The target was replication initiator protein A from Bacillota, as a partial sequence: MNDTYNNSTNHNHSNHTNHQQTEFNNDALKFQVLEELPQQLQDYLNKFEIREIRIIKSVLLKGKKSFNNAHDTYYRLEDVEFEIVSVLKRFKAMLLQKNETIEAMQGYLMQSIKAELEEIHALNMRRQNMKQHNIFNQ

The starting binder was an antibody Fv, with VH and VL each numbered sequentially: VH: EVQLVQSGAEVKKPGSSVKVSCKASGYTFTLSYMHWVRQAPGQGLEWIGEINSNRGRTKYNQKFKDRATLTVDKSTSTAYMELSSLRSEDTAVYYCARIFPPGKSGALDVWGQGTLVTVSS VL: DIQMTQSPSSVSASVGDRVTITCKASQSISNYLAWYQQKPGKSPKLLIYKASTLASGVPSRFSDSGSGTDFTLTISSLQPEDFATYFCQQYYSTRLTFGGGTKVEIK

Predicted structure:
Amino acid sequence: MNDTYNNSTNHNHSNHTNHQQTEFNNDALKFQVLEELPQQLQDYLNKFEIREIRIIKSVLLKGKKSFNNAHDTYYRLEDVEFEIVSVLKRFKAMLLQKNETIEAMQGYLMQSIKAELEEIHALNMRRQNMKQHNIFNQ
Amino acid sequence: EVQLVQSGAEVKKPGSSVKVSCKASGYTFTLSYMHWVRQAPGQGLEWIGEINSNRGRTKYNQKFKDRATLTVDKSTSTAYMELSSLRSEDTAVYYCARIFPPGKSGALDVWGQGTLVTVSS
Amino acid sequence: DIQMTQSPSSVSASVGDRVTITCKASQSISNYLAWYQQKPGKSPKLLIYKASTLASGVPSRFSDSGSGTDFTLTISSLQPEDFATYFCQQYYSTRLTFGGGTKVEIK
Repeated sequence: MNDTYNNSTNHNHSNHTNHQQTEFNNDALKFQVLEELPQQLQDYLNKFEIREIRIIKSVLLKGKKSFNNAHDTYYRLEDVEFEIVSVLKRFKAMLLQKNETIEAMQGYLMQSIKAELEEIHALNMRRQNMKQHNIFNQ
Repeated sequence: EVQLVQSGAEVKKPGSSVKVSCKASGYTFTLSYMHWVRQAPGQGLEWIGEINSNRGRTKYNQKFKDRATLTVDKSTSTAYMELSSLRSEDTAVYYCARIFPPGKSGALDVWGQGTLVTVSS
Repeated sequence: DIQMTQSPSSVSASVGDRVTITCKASQSISNYLAWYQQKPGKSPKLLIYKASTLASGVPSRFSDSGSGTDFTLTISSLQPEDFATYFCQQYYSTRLTFGGGTKVEIK
């Protein structure tokens, strides 16, 4: 995702009705972008600007697809939604502390998502292997 | 080893409901999705819906949304499909089948043996 | 929903023949395609997933080619135990859809 919205111009029509309609339209656009994501991600990402949501969503989906390809798995974001929200909270805190932008740190976010998926998958395989081991020991 | 064992055949009258069970064994139930698929006599496979075995979230084929209810009982590793307001055209074999995301398959890799539901007066 | 169009609806073949079955998706599904074999009176059995990966225990005479929208299941040398109905299925969407099936009959 190479496009940015940094060049948008504020045309202030100085009217409460126009401000309210813009907020309703903005909320509707966020809902449209967020609706395919699991509820925990929708709830957290609603705090971001639409431009930021699109970038984060793209990184999440690409990271998930890349991970699933590499490991021959089929995780959905809903399988990992709580863990991914935790990653995003730490990422946001890092951006604020370092005064960095989401655009500049997409690679860092991608690496963070993949690392979390590695941990989750390793845990899941241990849980599954323990169940298979117990069956064989019976 | 990995098994899905379904409840027995049922004969139902039009207008009634049926609840089919699907007991899972040999794998970590909460790491999976349970899908329900039916097959009318001599016909193909028709997807009914899915349920996340951990969180209980459901998705339904639009055709069944108002009549089908999927549930799970994590303590018994059992999934349930209830179909209400039965009609003769609901006569079919009903299958449960899993998706297991941590495994080497994102498809329906294990199927139950099927449950024949016959709807007749 | 993603429509899966499967052809032919049936085929008669002899043991040893090469059999091909096609499956078309109404939109790109990448490689999220599965094939199932169903024998009379039995539940479906997974043969191929991710468009080209054989499920465990499936003989190498089964293969798939294609990606995106057009997929072909091939049985390179038909065996007596391959007499069955075959279904394709997409799982690109969580709302699963199946092809109409192809009945393979041995002459």

Every structure and binding outcome here came from computation, not measurement.

With VH Y27D and L31G in place in the first round, the binder was predicted to bind far worse than the starting design, which remained the reference. In CDR-H1, the backbone of Tyr27 had hydrogen-bonded to target Lys131, and Leu31 had rested against target Asn124 and Arg127. Asp27 only grazed the lysine, and Gly31, having no side chain, held no lasting contact. The pose shifted, and VH Thr28 and Thr30 lost their hydrogen bonds to target Gln128 and Arg127, which suggested that much of the loop had come loose.

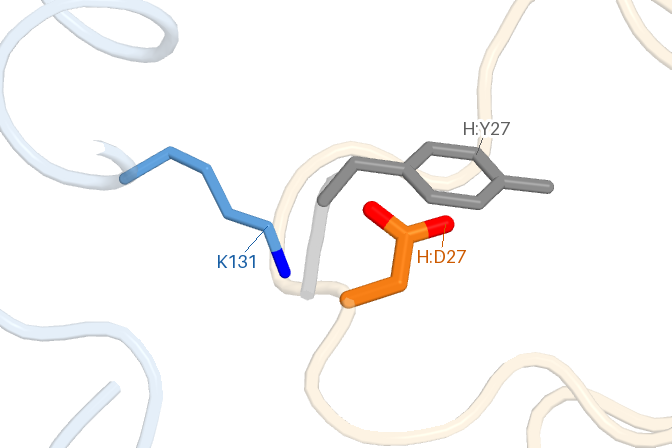
VH Y27D near target Lys131, with the old binder laid onto the new pose, the old side chain gray, the new one orange and target residues blue. These views use one predicted model apiece and draw its polar contacts as dashes; the discussion ignores those that don't recur across predictions.

The binder was next altered by VH Y33P and G103I, and its predicted grip loosened greatly. VH Tyr33 had lain against target Arg76, Glu78 and Asp79 and hydrogen-bonded to the acidic pair, while VH Gly103 had only skimmed target Asp72 and Thr73. The variant could not be placed reliably. Proline offers neither an aromatic face nor a hydroxyl, making the lost tyrosine a likely cause, though added bulk in CDR-H3 may have contributed.

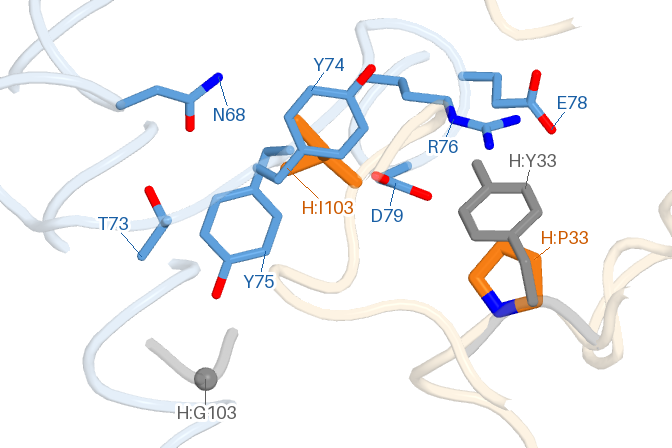
VH Y33P and G103I laid onto the earlier pose, near target Thr73, Tyr74, Arg76, Glu78 and Asp79.

When VH T28S and L31Y were made in round three, predicted recognition of the target deteriorated sharply. VH Thr28 had hydrogen-bonded to target Gln128 through backbone and side chain, close to where VH Leu31 met target Asn124 and Arg127. No dependable pose emerged. Serine keeps a hydroxyl, so a tyrosine too large for that helical surface was one possible reading, but neither substitution was tested alone.

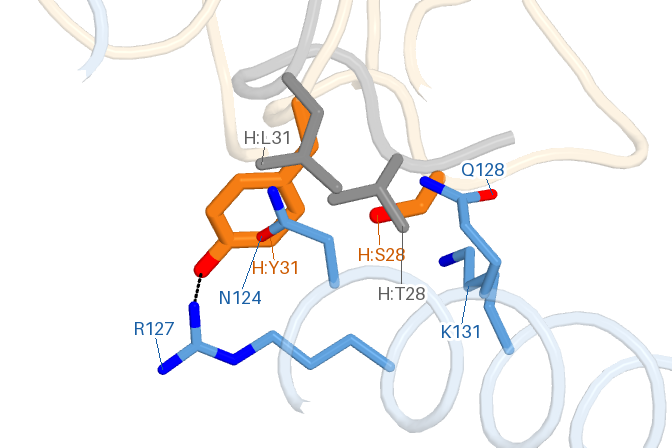
VH T28S and L31Y with target Asn124, Arg127, Gln128 and Lys131.

Introducing VH G26N and G106V greatly lowered the computed affinity. Gly26 in CDR-H1 had only brushed target Gln128 and Ile135, as Gly106 in CDR-H3 had brushed target Tyr74. Such faint contacts did not explain the result, and the new pose was uncertain. Glycine allows backbone angles that other residues resist, so either loop may have needed it for shape.

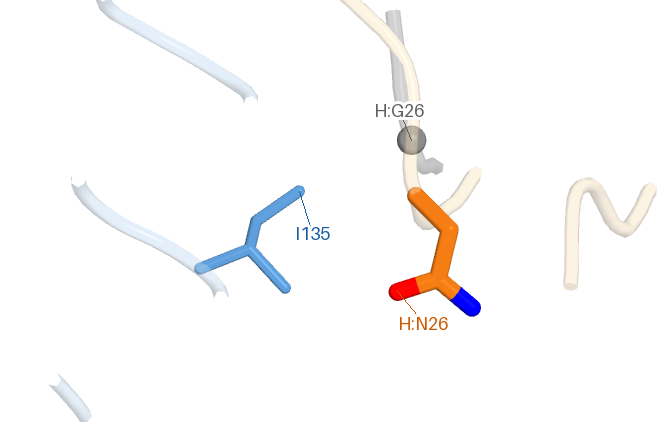
VH G26N beside target Ile135.

Relative to the reference, the variant with VH Y33R and P102Y was expected to bind far worse. It gave up the tyrosine that had engaged target Arg76, Glu78 and Asp79, along with the proline that had leaned on target Tyr75, and no convincing complex was found. Arginine might seem suited to the acidic residues, but it could also have been repelled by target Arg76. Its effect could not be separated from that of the bulky new ring in CDR-H3.

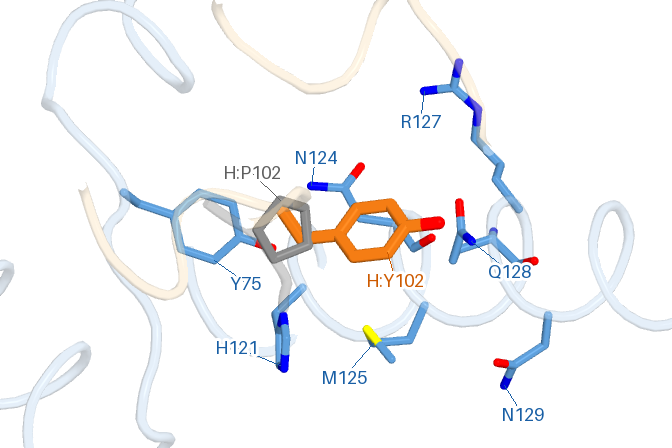
VH P102Y laid onto the earlier pose, near target Tyr75, His121, Asn124, Met125 and Gln128.

With VL K50P alone in round six, modelled binding was again far worse. Lys50 in CDR-L2 had formed a salt bridge with target Asp72, and the variant had no trustworthy pose. Proline removes the positive charge and also restricts the backbone, so the cause could have been the lost pairing, a distorted loop or both.

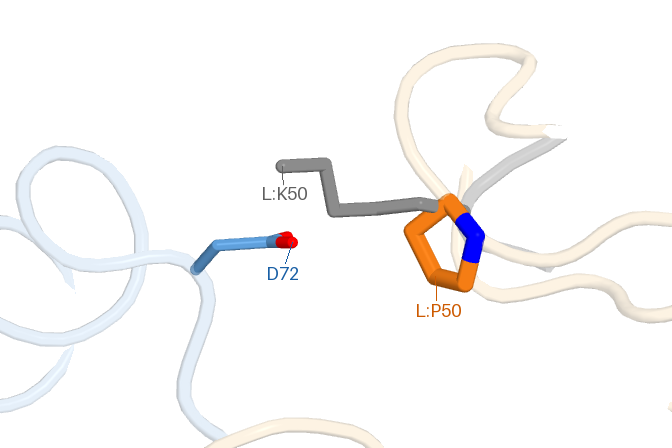
VL K50P laid onto the earlier pose, beside target Asp72.

Round seven altered the binder by VH P102I and VL Y91H, and its predicted grip tightened. VH Ile102 traded the proline's packing against target Tyr75 for light touches on Tyr75, Asp79 and Asn124. VL His91 stayed against target Tyr74 but lost the backbone hydrogen bond to it. As the pose shifted, VH Leu31 reached target Gln128, and VH Tyr33 and Asn52 gained hydrogen bonds to target Arg76 and Asp79, respectively. Those from VH Thr28 to target Gln128 and from VH Tyr33 to target Glu78 disappeared. This mixed exchange gave no clear reason for the gain, and both substitutions entered the new reference.

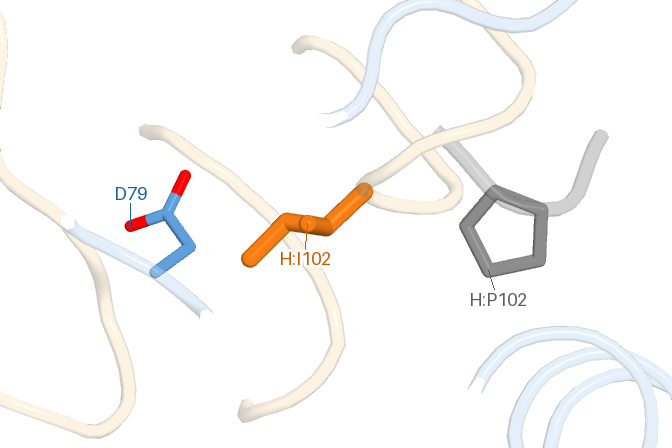
VH P102I near target Asp79, with the old binder laid onto the new pose.

When VH F100W was made on that reference, predicted recognition deteriorated. Phenylalanine and tryptophan both lay against target Gln128, so the contacts did not account for the drop. The larger ring may have fitted poorly within CDR-H3 as it then stood, and it was not kept.

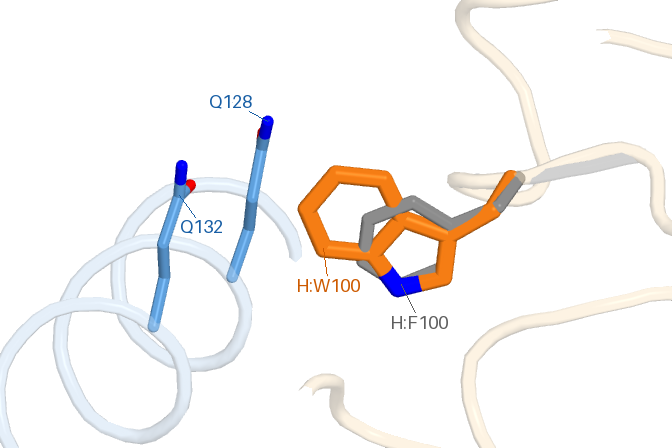
VH F100W with target Gln128 and Gln132.

Introducing VH P101I in round nine raised the predicted affinity. In the reference, VH Pro101 had sat against target Met125 and Gln128. Ile101 instead engaged the target's loop, pairing backbone to backbone with Tyr74 and packing against Tyr75. VH Thr28 and Tyr33 recovered their hydrogen bonds to target Gln128 and Glu78, although Tyr33 lost its bond to target Arg76 and VH Leu31 lost some packing. A branched hydrophobic side chain on a less constrained backbone plausibly suited this aromatic loop. The substitution was carried forward.

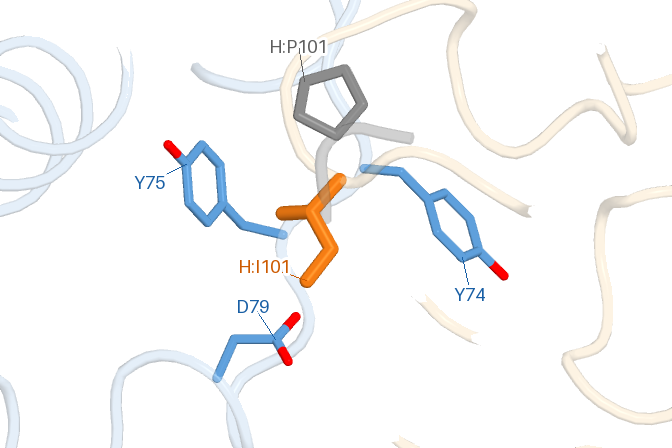
VH P101I with target Tyr74, Tyr75 and Asp79, the old binder laid onto the new pose.

Relative to this reference, VH F100W together with I102L was predicted to bind better, and both were kept. VH Trp100 still lay against target Gln128. VH Ile102 had by then spread across target Tyr75, His121, Asn124, Met125 and Gln128, whereas Leu102 settled on the helical residues His121, Asn124 and Met125. VH Leu31 regained target Arg127, VH Tyr33 reached target Tyr74, and VH Asn52 hydrogen-bonded to target Glu78. Since tryptophan alone had been unfavorable earlier, either leucine outweighed its cost or the changed neighbors at VH 101 and 102 accommodated it better.

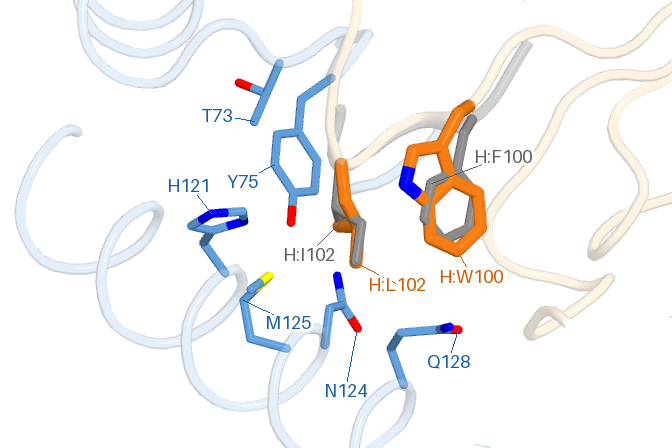
VH F100W and I102L with target Tyr75, His121, Asn124, Met125 and Gln128.

With VH I101P and S105G in place in round eleven, the binder was expected to bind far worse. VH Pro101 kept the backbone hydrogen bond to target Tyr74 but packed against that residue instead of Tyr75. VH Gly105 kept its backbone bond to target Asp72 but lacked the hydroxyl through which serine had also bonded to it. VH Tyr33 and Asn52 lost their hydrogen bonds to target Glu78. Backbone pairing alone was apparently not enough, and the reference stood.

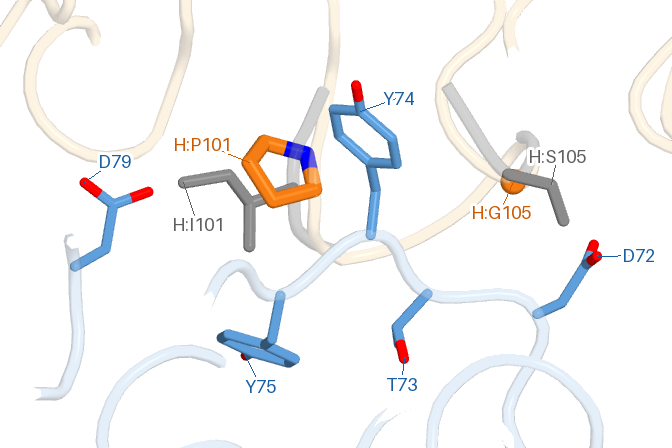
VH I101P and S105G with target Asp72, Thr73, Tyr74, Tyr75 and Asp79.

The binder was then altered by VL T94Y, and its predicted grip stayed about as it was. Thr94 in CDR-L3 had rested on target Arg76, while the tyrosine only grazed target Tyr74 and Arg76, and VH Leu31 slipped off target Arg127. The threonine's contact therefore seemed to matter little, and the larger ring brought no evident benefit. The reference was unchanged.

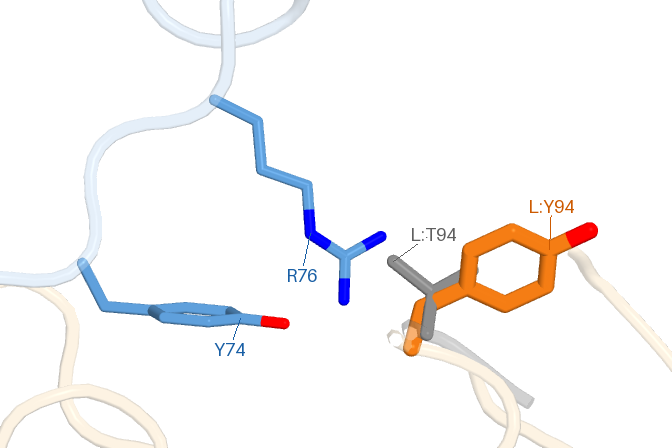
VL T94Y with target Tyr74 and Arg76.

When VH I101P and L102P restored the original prolines in round thirteen, computed recognition deteriorated greatly. VH Pro101 still bonded to target Tyr74 and touched Tyr75, but VH Pro102 met only Tyr75, leaving the target's His121, Asn124 and Met125. VH Asn52 also lost its hydrogen bond to target Asp79. Proline's compact ring probably could not reach the helix as leucine had, and new packing elsewhere, including VL Tyr32 on target Tyr74, evidently did not compensate.

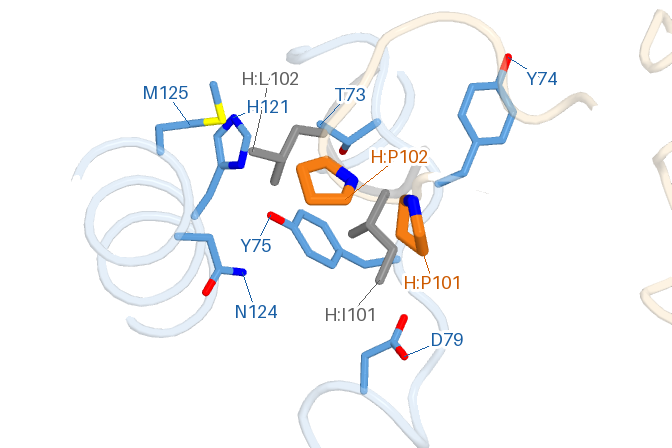
VH I101P and L102P with target Tyr74, Tyr75, His121, Asn124 and Met125.

Introducing VL Y49K lowered the modelled affinity. This framework tyrosine had both lain against target Asp72 and hydrogen-bonded to it. Lysine made no persistent contact despite its complementary charge, and other packing was lost, including that of VH Leu102 on target His121. A rigid ring holding a hydroxyl in place seemed to serve better here than a flexible cation.

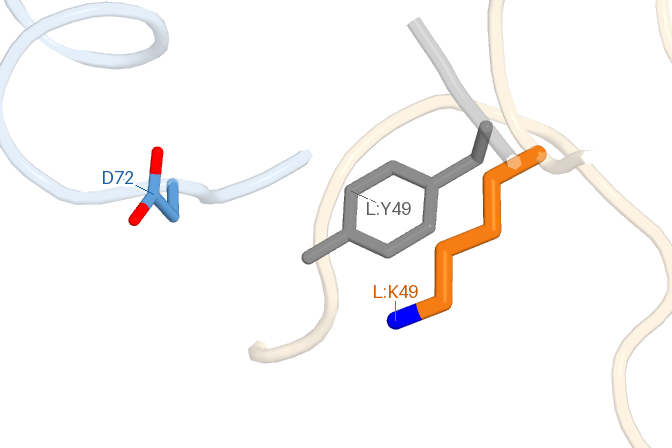
VL Y49K beside target Asp72.

Relative to the reference, VH R55Y with I99L was predicted to bind worse. Arg55 in CDR-H2 had formed a salt bridge with target Glu81, hydrogen-bonded to the backbone of target Glu78 and lain against target Phe82. The neutral tyrosine merely brushed target Asp79. VH Arg57 took over the backbone bond, but VH Tyr33 and Asn52 lost contacts with target Glu78. Because VH Leu99 met target Tyr74 as isoleucine had, the missing arginine was the likelier cause, though it was not isolated.

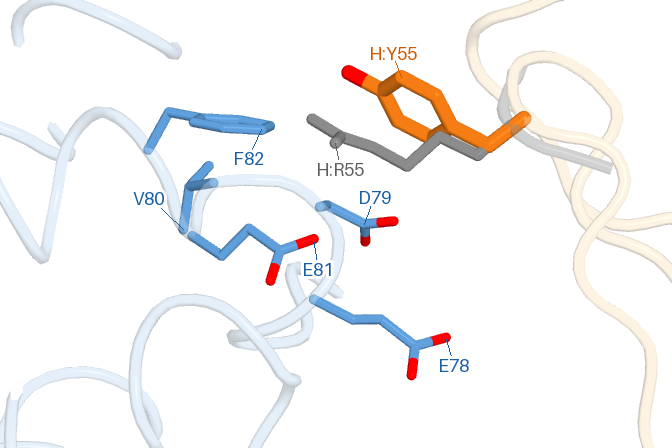
VH R55Y with target Glu78, Asp79, Val80, Glu81 and Phe82.

With VH T28D and VL T94P in place, the binder was expected to bind about the same, and neither was kept. VH Asp28 retained the backbone hydrogen bond to target Gln128 and lost the side-chain one, while gaining a salt bridge with target Arg127 and packing against Lys131. VL Pro94 rested on target Arg76 as threonine had. The new salt bridge may simply have offset the lost hydrogen bond, since charge pairs exposed to water often add little.

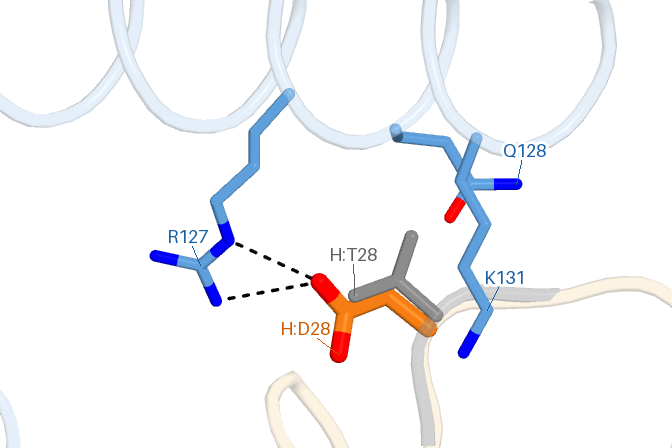
VH T28D with target Arg127, Gln128 and Lys131.

The best design overall was the reference from round ten, which differed from the start by VH F100W, P101I and P102L and VL Y91H. Its interface was modelled with confidence, and it was predicted to bind far better than the starting design.

Its sequence was: VH: EVQLVQSGAEVKKPGSSVKVSCKASGYTFTLSYMHWVRQAPGQGLEWIGEINSNRGRTKYNQKFKDRATLTVDKSTSTAYMELSSLRSEDTAVYYCARIWILGKSGALDVWGQGTLVTVSS VL: DIQMTQSPSSVSASVGDRVTITCKASQSISNYLAWYQQKPGKSPKLLIYKASTLASGVPSRFSDSGSGTDFTLTISSLQPEDFATYFCQQHYSTRLTFGGGTKVEIK

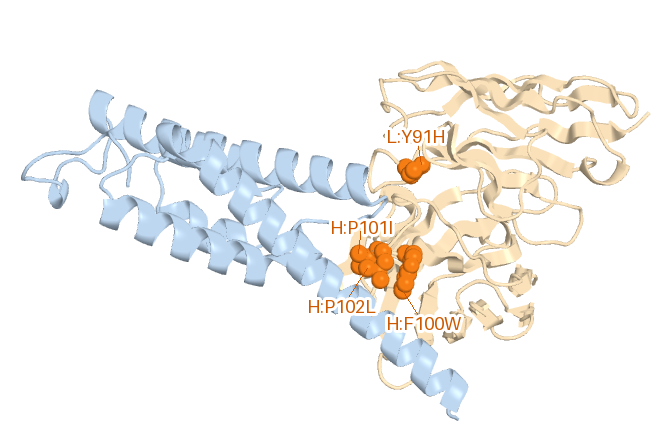
The whole final complex, with the target pale blue, the binder pale orange and the side chains that differ from the start as orange spheres.

Taken together, the predictions favored a hydrophobic CDR-H3 bridging the target's loop and helix. Isoleucine at VH 101 suited target Tyr74 and Tyr75, and leucine at VH 102 suited target His121, Asn124 and Met125. An aromatic residue at VH 100 covered target Gln128, with tryptophan appearing in an improvement only alongside those neighbors. Nearby, a medium-sized hydrophobic side chain at VH 31 lay against target Asn124 and Arg127.

Around this core, the predictions favored well-placed partners for the target's acidic residues. These were tyrosine at VH 33 and asparagine at VH 52 for Glu78 and Asp79, and arginines at VH 55 and 57 for Glu78 and Glu81. Target Asp72 was met by serine at VH 105, tyrosine at VL 49 and lysine at VL 50. VL 94 tolerated quite different side chains, and VH 28 accepted aspartate.

The predictions disfavored proline at VL 50 and VH 101, and lysine at VL 49. On the weaker evidence of paired substitutions, they also disfavored proline at VH 102, glycine or tyrosine at VH 31, and replacing VH Tyr33, Arg55 or the loop glycines at VH 26, 103 and 106.